Researcher: How does a small protein grip a helical surface crowded with long, flexible, positively charged side chains? The target is the bacterial small ribosomal subunit protein bS20, and the binder is an 88-residue minibinder.

Target sequence: MPRLPSSKKRLRQSEKRRLRNQAVKSRMRTFIKKARLAIESENEDEARNQLRLAYSEIDVAARKGVIHKNQADRRKSRLARLFNKKFKKPGEETQEKT

Starting binder: QRRLMRRIHREKNVLATLIDEEDEDEEASDRIDDVVGDLDEGDVIEKLEDIMKKALKGRSRRIRRRFLRAFRRLLRAIDDYQRAMRNQ

In silico complex, binder last:
């Protein structure tokens, strides 16, 4: 008696999707880490560039449904706050409400 | 199922936001995001309890109460989700 091939196919397809989602999250985390390190390095131009790249990867992860929109918004807000605390002069800060 | 998952993310965001207001290194809220994002892995409740134990250390009584209130709501949402998944 043949088994249900659709069940094995579905399991294999679910595993592939999980691995793709894991890869997307890993890439996002890598860019967030790079942005944090660049901000700590006191090189504003590099920090700004890495912040832009991290935002892009966070948005990709959210668009693909790998992370929730709330998480994406919070991660971007935290990076912006860190950047502004390090490089913005008093009175030039733009405060984001979350 | 979608309603239960939506509730989990709502309560997770409440807790993570409260922690971010008090915690400059943001390690606890990042870990909470990761653990809630992988609910199918084991030890979710235990991992969250470990994170909260560290996050509560050294906090005032008022802040600890706020964190714990939000944490209990998150745990209840996760428990409801896990019960629903077992009953399918």
């Amino acid at each position: 008696m043949p088994r249900l091939p659709s069940s094995k196919k579905r399991l294999r397809q679910s595993e592939k999707r999980r691995l793709r989602n894991q890869a997307v999250k890993s890439r996002m985390r890598t860019f967030i880490k790079k942005a944090r390190l660049a901000i700590e390095s006191e090189n504003e131009d590099e920090a700004r560039n890495q912040l832009r790249l991290a935002y892009s990867e966070i948005d990709v992860a959210a668009r693909k449904g790998v992370i929730h929109k709330n998480q994406a918004d919070r991660r971007k807000s935290r990076l912006a706050r860190l950047f502004n605390k390090k490089f913005k002069k008093p009175g030039e800060e733009t405060q984001e409400k979350t | 199922q979608r309603r239960l998952m939506r509730r989990i993310h709502r309560e997770k965001n409440v807790l993570a936001t409260l922690i971010d207001e008090e915690d400059e290194d943001e390690e606890a809220s990042d870990r909470i995001d990761d653990v809630v994002g992988d609910l199918d892995e084991g030890d979710v409740i235990e991992k969250l309890e470990d994170i909260m134990k560290k996050a509560l250390k050294g906090r005032s009584r008022r802040i600890r109460r706020r964190f714990l209130r939000a944490f209990r709501r998150l745990l209840r949402a996760i428990d409801d989700y896990q019960r629903a998944m077992r009953n399918q």

Modeller: All the structures and binding outcomes here come from computation, not measurement. The starting binder has no reliably predicted position on the target.

Researcher: What happens with Arg6 to Glu, in the binder's first helix?

Modeller: Predicted affinity increases, making this the current lead. The binder now settles into place, with Glu6 hydrogen-bonded to target His68. Replacing a positive charge with a negative one probably eases the approach to this basic surface.

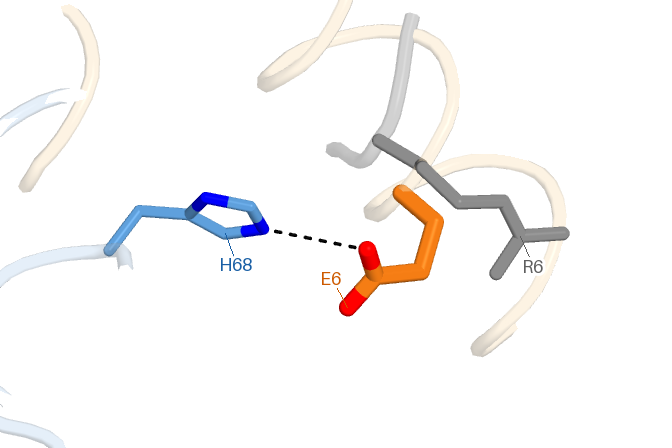
Arg6 to Glu near target His68, with the old side chain gray, the new one orange and target residues blue. Only one of the repeated predictions is pictured each time, with dashes for its possible hydrogen bonds; only those that persist from model to model count as bonds in the text.

Researcher: And Glu26 to Arg in the loop, with Asp33 to His in the second helix?

Modeller: The pair is predicted to weaken binding greatly, leaving no dependable pose. Glu26 loses salt bridges to target Arg36 and Arg78, and Asp33 loses those to Arg74 and Arg75. Either swap could be responsible.

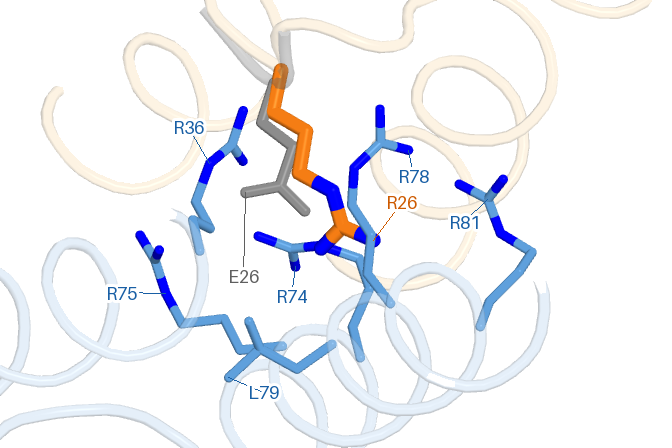
Glu26 to Arg, overlaid on the earlier pose, with target residues including Arg36, Arg75 and Arg78.

Researcher: What about Asp20 to Ser, in the first helix?

Modeller: It ranks far lower, with no settled placement. In the current lead, Asp20 forms a salt bridge with target Arg74 and a backbone hydrogen bond with Arg78. Short, neutral serine presumably cannot replace the charge pairing.

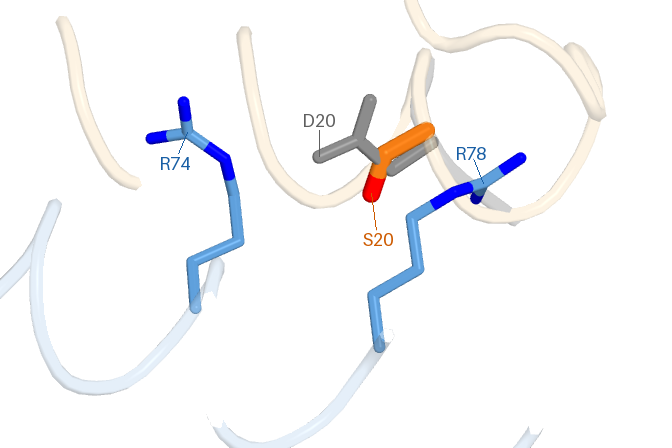
Asp20 to Ser, overlaid on the earlier pose, with target Arg74 and Arg78.

Researcher: How does Glu24 to Pro fare in the loop?

Modeller: It is expected to help, and is carried forward. Glu24 only grazes target Arg36 and Arg78, whereas Pro24 makes a backbone hydrogen bond with Arg78. Glu6 also now rests against target His68. Proline's ring may hold the loop in a useful shape.

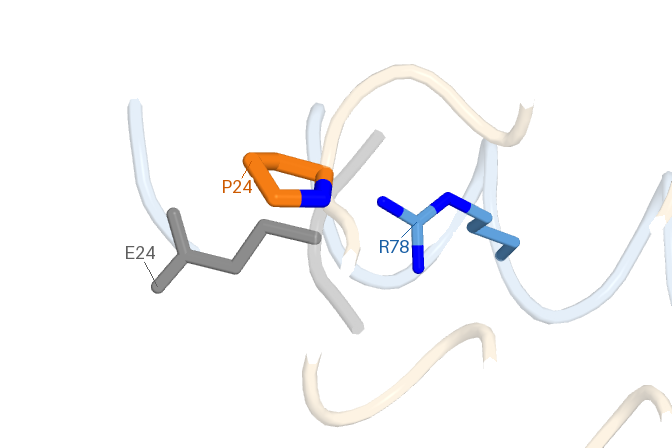
Glu24 to Pro beside target Arg78.

Researcher: Take Asn13 to Met in the first helix, with Asp34 to Asn in the second.

Modeller: Predicted affinity decreases sharply, and the pose becomes uncertain. Asn13 lies against target Asn70 and hydrogen-bonds to Arg74, while Asp34 forms salt bridges with target Lys25 and Arg29. Methionine removes a polar amide and asparagine removes a charge, but their effects cannot be separated.

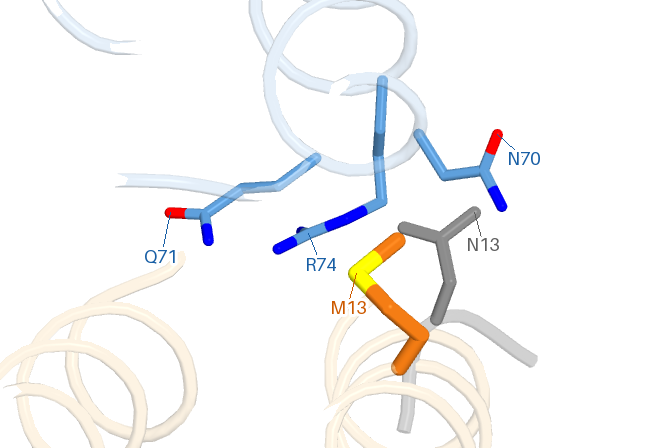
Asn13 to Met near target Asn70, Gln71 and Arg74.

Researcher: What does Glu26 to Arg do alone?

Modeller: It is expected to hurt badly, and is enough to unsettle the complex. In the current lead, Glu26 pairs with target Arg75 and Arg78. Arginine there likely turns attraction into repulsion.

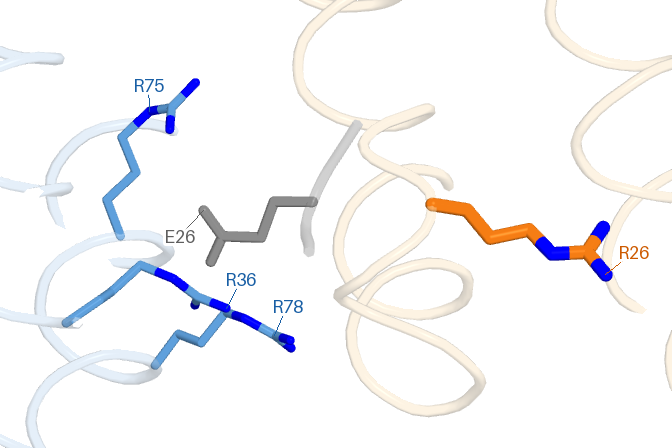
Glu26 to Arg, overlaid on the earlier pose, with target Arg36, Arg75 and Arg78.

Researcher: And His9 to Asn, in the first helix?

Modeller: That design ranks lower. His9 packs against target His68, which the smaller asparagine hardly reaches. Binder Glu6 loses its hold on His68 too, and Asp20 its bridge to target Arg74, despite gains elsewhere. The histidine ring seems to support this end of the interface.

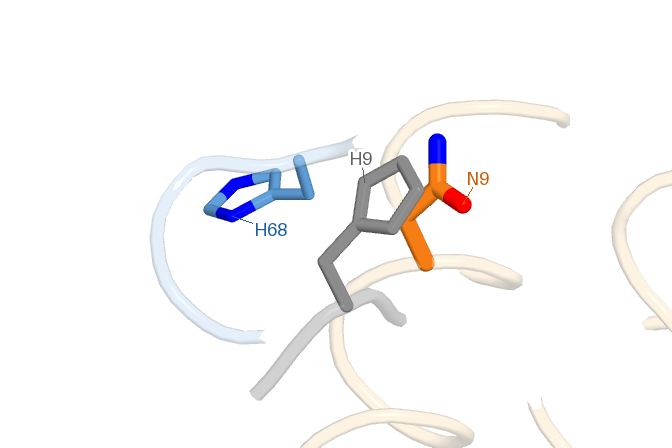
His9 to Asn beside target His68.

Researcher: Suppose we swap Pro24 to Val.

Modeller: Valine is predicted to diminish binding greatly. No reliable pose remains, so the backbone hydrogen bond with target Arg78 goes. Valine is similarly sized and nonpolar, which suggests that proline's backbone restraint is what matters.

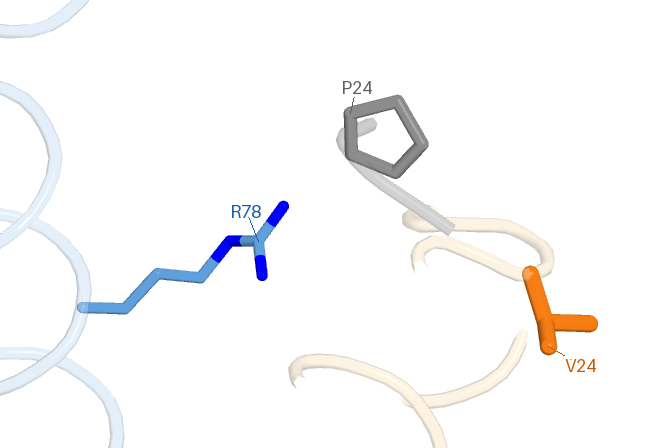
Pro24 to Val, overlaid on the earlier pose, with target Arg78.

Researcher: What about Ala16 to Lys together with Asp20 to Ser, both in the first helix?

Modeller: This ranks far lower, without a clear pose. Ala16 nestles against target Arg74, where lysine would add bulk and like charge. However, Ser20 alone already disrupts an earlier design, probably by removing the bridge to Arg74, so lysine's share is unknown.

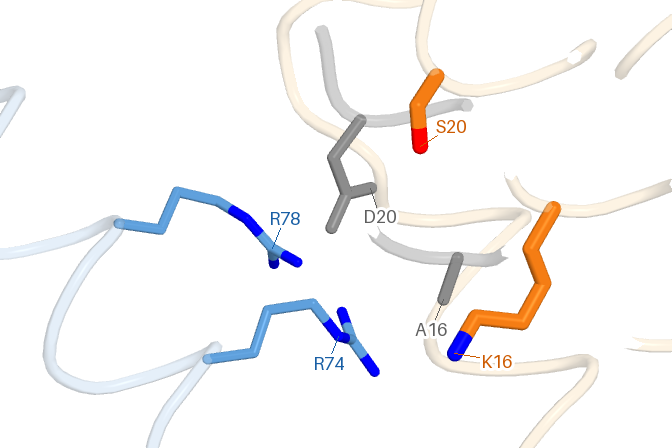
Asp20 to Ser and Ala16 to Lys near target Arg74 and Arg78.

Researcher: And Asp20 to Asn?

Modeller: Predicted affinity again decreases steeply, and the placement is lost. Asparagine keeps roughly aspartate's shape but cannot form its salt bridge with target Arg74. Alongside serine, this points to a need for negative charge.

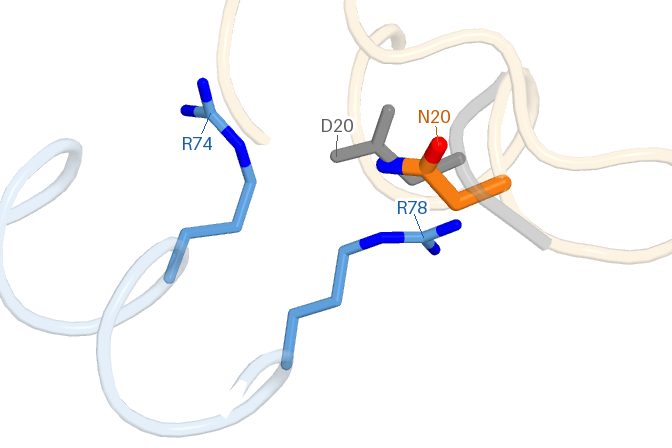
Asp20 to Asn, overlaid on the earlier pose, with target Arg74 and Arg78.

Researcher: How about Asp33 to Gln?

Modeller: It is predicted to weaken binding severely, with no trustworthy pose. Asp33 sits against target Gln71 and bridges Arg74 and Arg75. Glutamine is longer and, like the histidine tried here, lacks the negative charge these arginines appear to need.

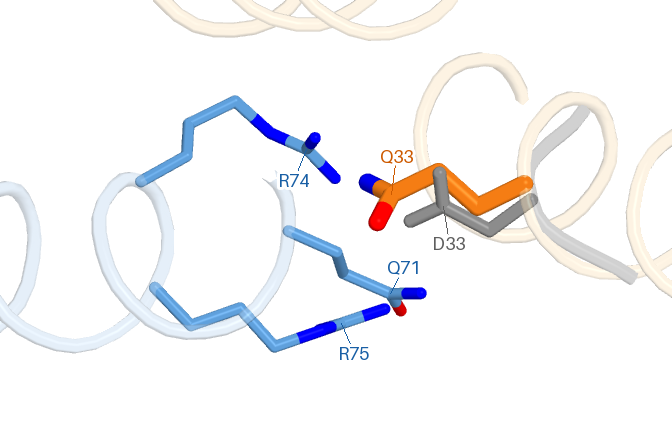
Asp33 to Gln, overlaid on the earlier pose, with target Gln71, Arg74 and Arg75.

Researcher: Consider Asp25 to Ser in the loop, with Leu68 to Gln in the binder's fourth helix.

Modeller: The combination ranks higher and becomes the current lead. Binder position 25 just brushes target Arg36 either way, and position 68 makes no lasting contact, so direct contacts do not explain it. Elsewhere, Asn13 gains contacts with target Asn70 and Arg74, and Asp30 with Arg29, while Pro24 loses its backbone hydrogen bond.

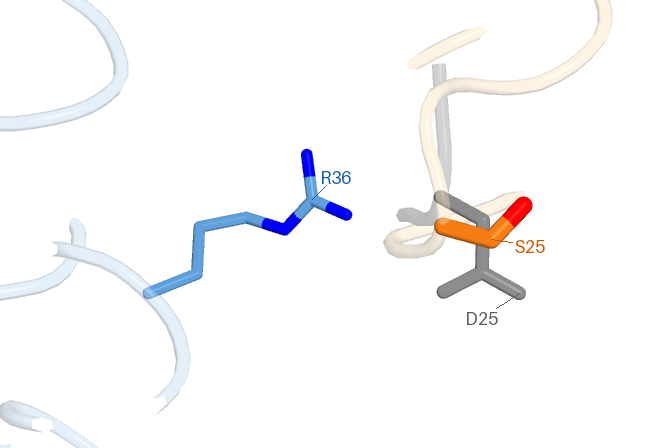
Asp25 to Ser near target Arg36.

Researcher: What about Lys12 to Asn in the first helix, with Gly37 to Asn in the second?

Modeller: Together they are predicted to boost binding, and both are kept. Lys12 places a like charge near target Arg74, whereas neutral Asn12 only skims Gln71. Asn37 hydrogen-bonds to target Gln71, where glycine has no steady contact. Less repulsion and the new bond could each contribute.

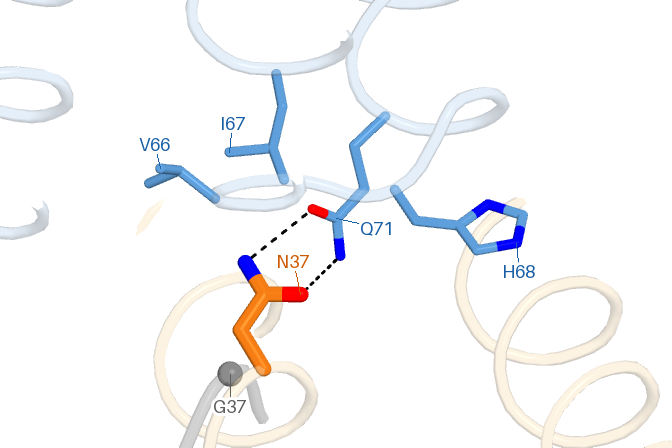
Gly37 to Asn near target Val66, Ile67, His68 and Gln71.

Researcher: And Asn13 to Asp, with Ser60 to Pro in a later loop?

Modeller: Predicted affinity increases, giving a new current lead. Asp13 hydrogen-bonds to target Asn70 and upgrades the hydrogen bond with Arg74 to a salt bridge. Position 60 stays off the interface. The pose shifts: Asp20 gives up its Arg74 bridge and reaches target Arg81, while Asp30 takes over from Glu26 at target Arg36 and Arg78. The added charge plausibly helps, though proline may too.

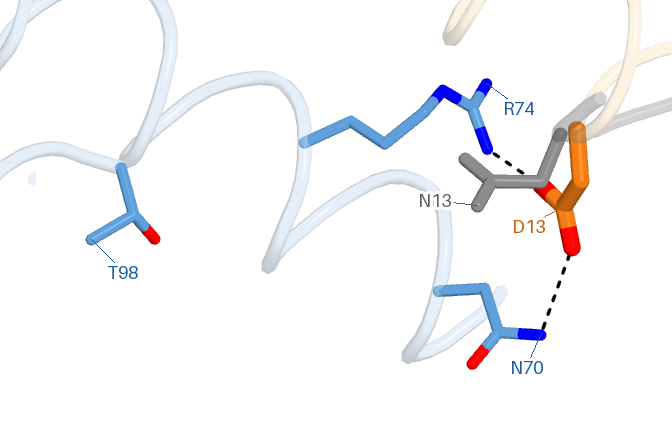
Asn13 to Asp with target Asn70, Arg74 and Thr98.

Researcher: What does Ile32 to Leu do in the second helix?

Modeller: It is expected to hurt. Neither side chain steadily touches the target, so the cause is unclear, perhaps altered packing within the binder. Glu26 regains contacts, but Asp13 loses its hydrogen bond to target Asn70, and Asp30 its bridge to Arg36.

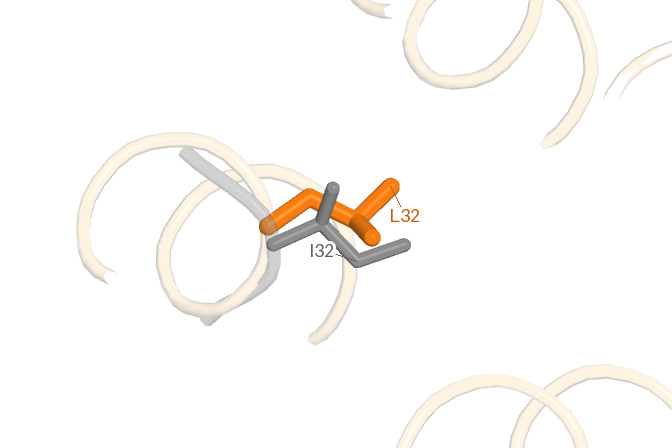
Ile32 to Leu, with the old binder overlaid on the new pose and no target residue close enough to draw.

Researcher: And the loop swaps Glu26 to Gly and Leu39 to Pro?

Modeller: They rank lower. Glu26 now only grazes target Arg36, Gly26 only grazes Arg78, and position 39 has no steady contact. Asp30 loses its hold on target Arg36 and Arg78. Either swap might reshape its loop, since glycine loosens a backbone and proline restricts it.

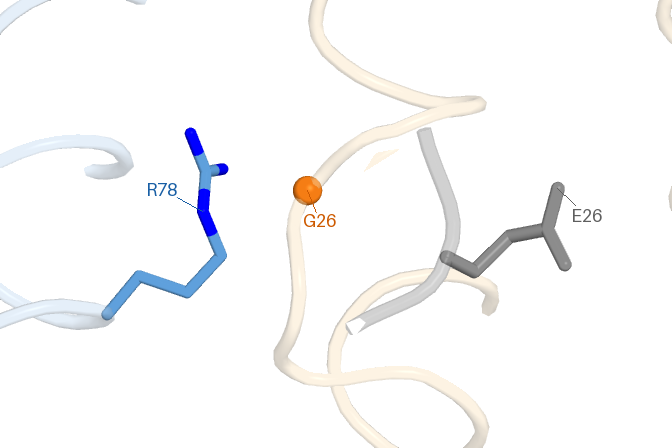
Glu26 to Gly near target Arg78, with the old binder overlaid on the new pose.

Researcher: What about Ser25 to Ala?

Modeller: Alanine is predicted to diminish binding greatly. Both residues scarcely touch target Arg36, so their own contacts do not explain the drop. Glu26 gains salt bridges, but Asp30, Asp34 and Asn37 lose contacts with target Arg78, Arg29 and Lys25, respectively. A small polar side chain, serine or the earlier aspartate, may help organize this loop.

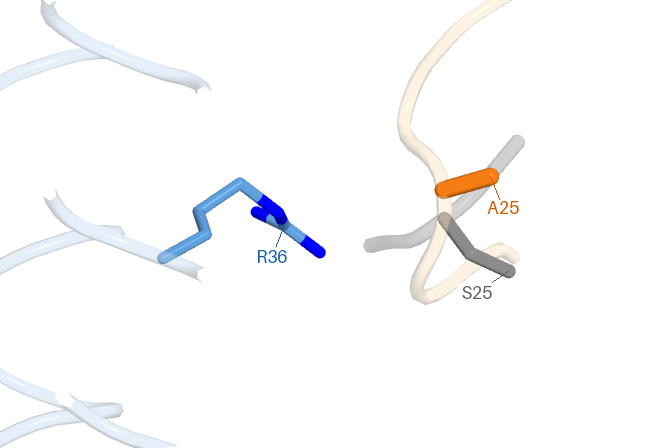
Ser25 to Ala near target Arg36, with the old binder overlaid on the new pose.

Researcher: Which design comes out best overall?

Modeller: The one that adds Asp13 and Pro60 to Glu6, Asn12, Pro24, Ser25, Asn37 and Gln68. It ranks far higher than the start and has a confidently predicted interface.

Final binder: QRRLMERIHRENDVLATLIDEEDPSEEASDRIDDVVNDLDEGDVIEKLEDIMKKALKGRPRRIRRRFQRAFRRLLRAIDDYQRAMRNQ

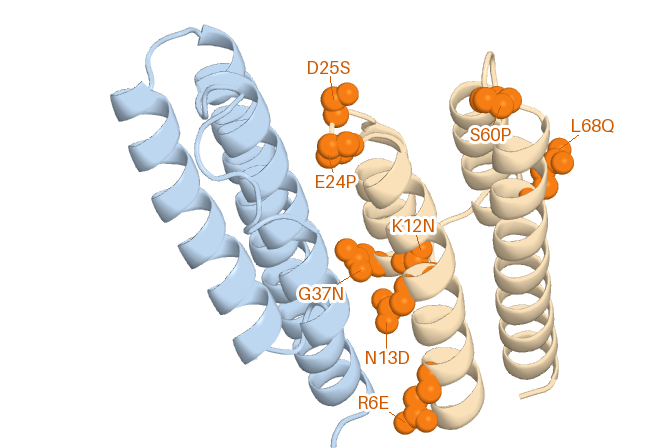
The final complex, with the target pale blue, the binder pale orange and side chains that differ from the start as orange spheres.

Researcher: So what does this target want from a binder?

Modeller: The predictions favor well-placed acids along the first two helices and the adjoining loop. Binder Asp13 pairs with target Arg74, Asp20 with Arg78, Asp34 with Arg75 and Asp38 with Lys25. Asp30 and Asp33 share the central target arginines, Arg75 and Arg78, and reach Arg36 and Arg74, respectively.

Around them, the predictions favor a histidine ring at position 9 against target His68, and hydrogen bonds from Ser29 to target Arg78 and from Asn37 to Gln71. Small Ala16 fits against target Arg74. Pro24, Ser25 and Ile32 appear to matter through the binder's own shape.

They disfavor neutralizing Asp20 or Asp33, and placing arginine at position 6 or 26. Even conservative swaps at positions that hardly touch the target can lower predicted affinity.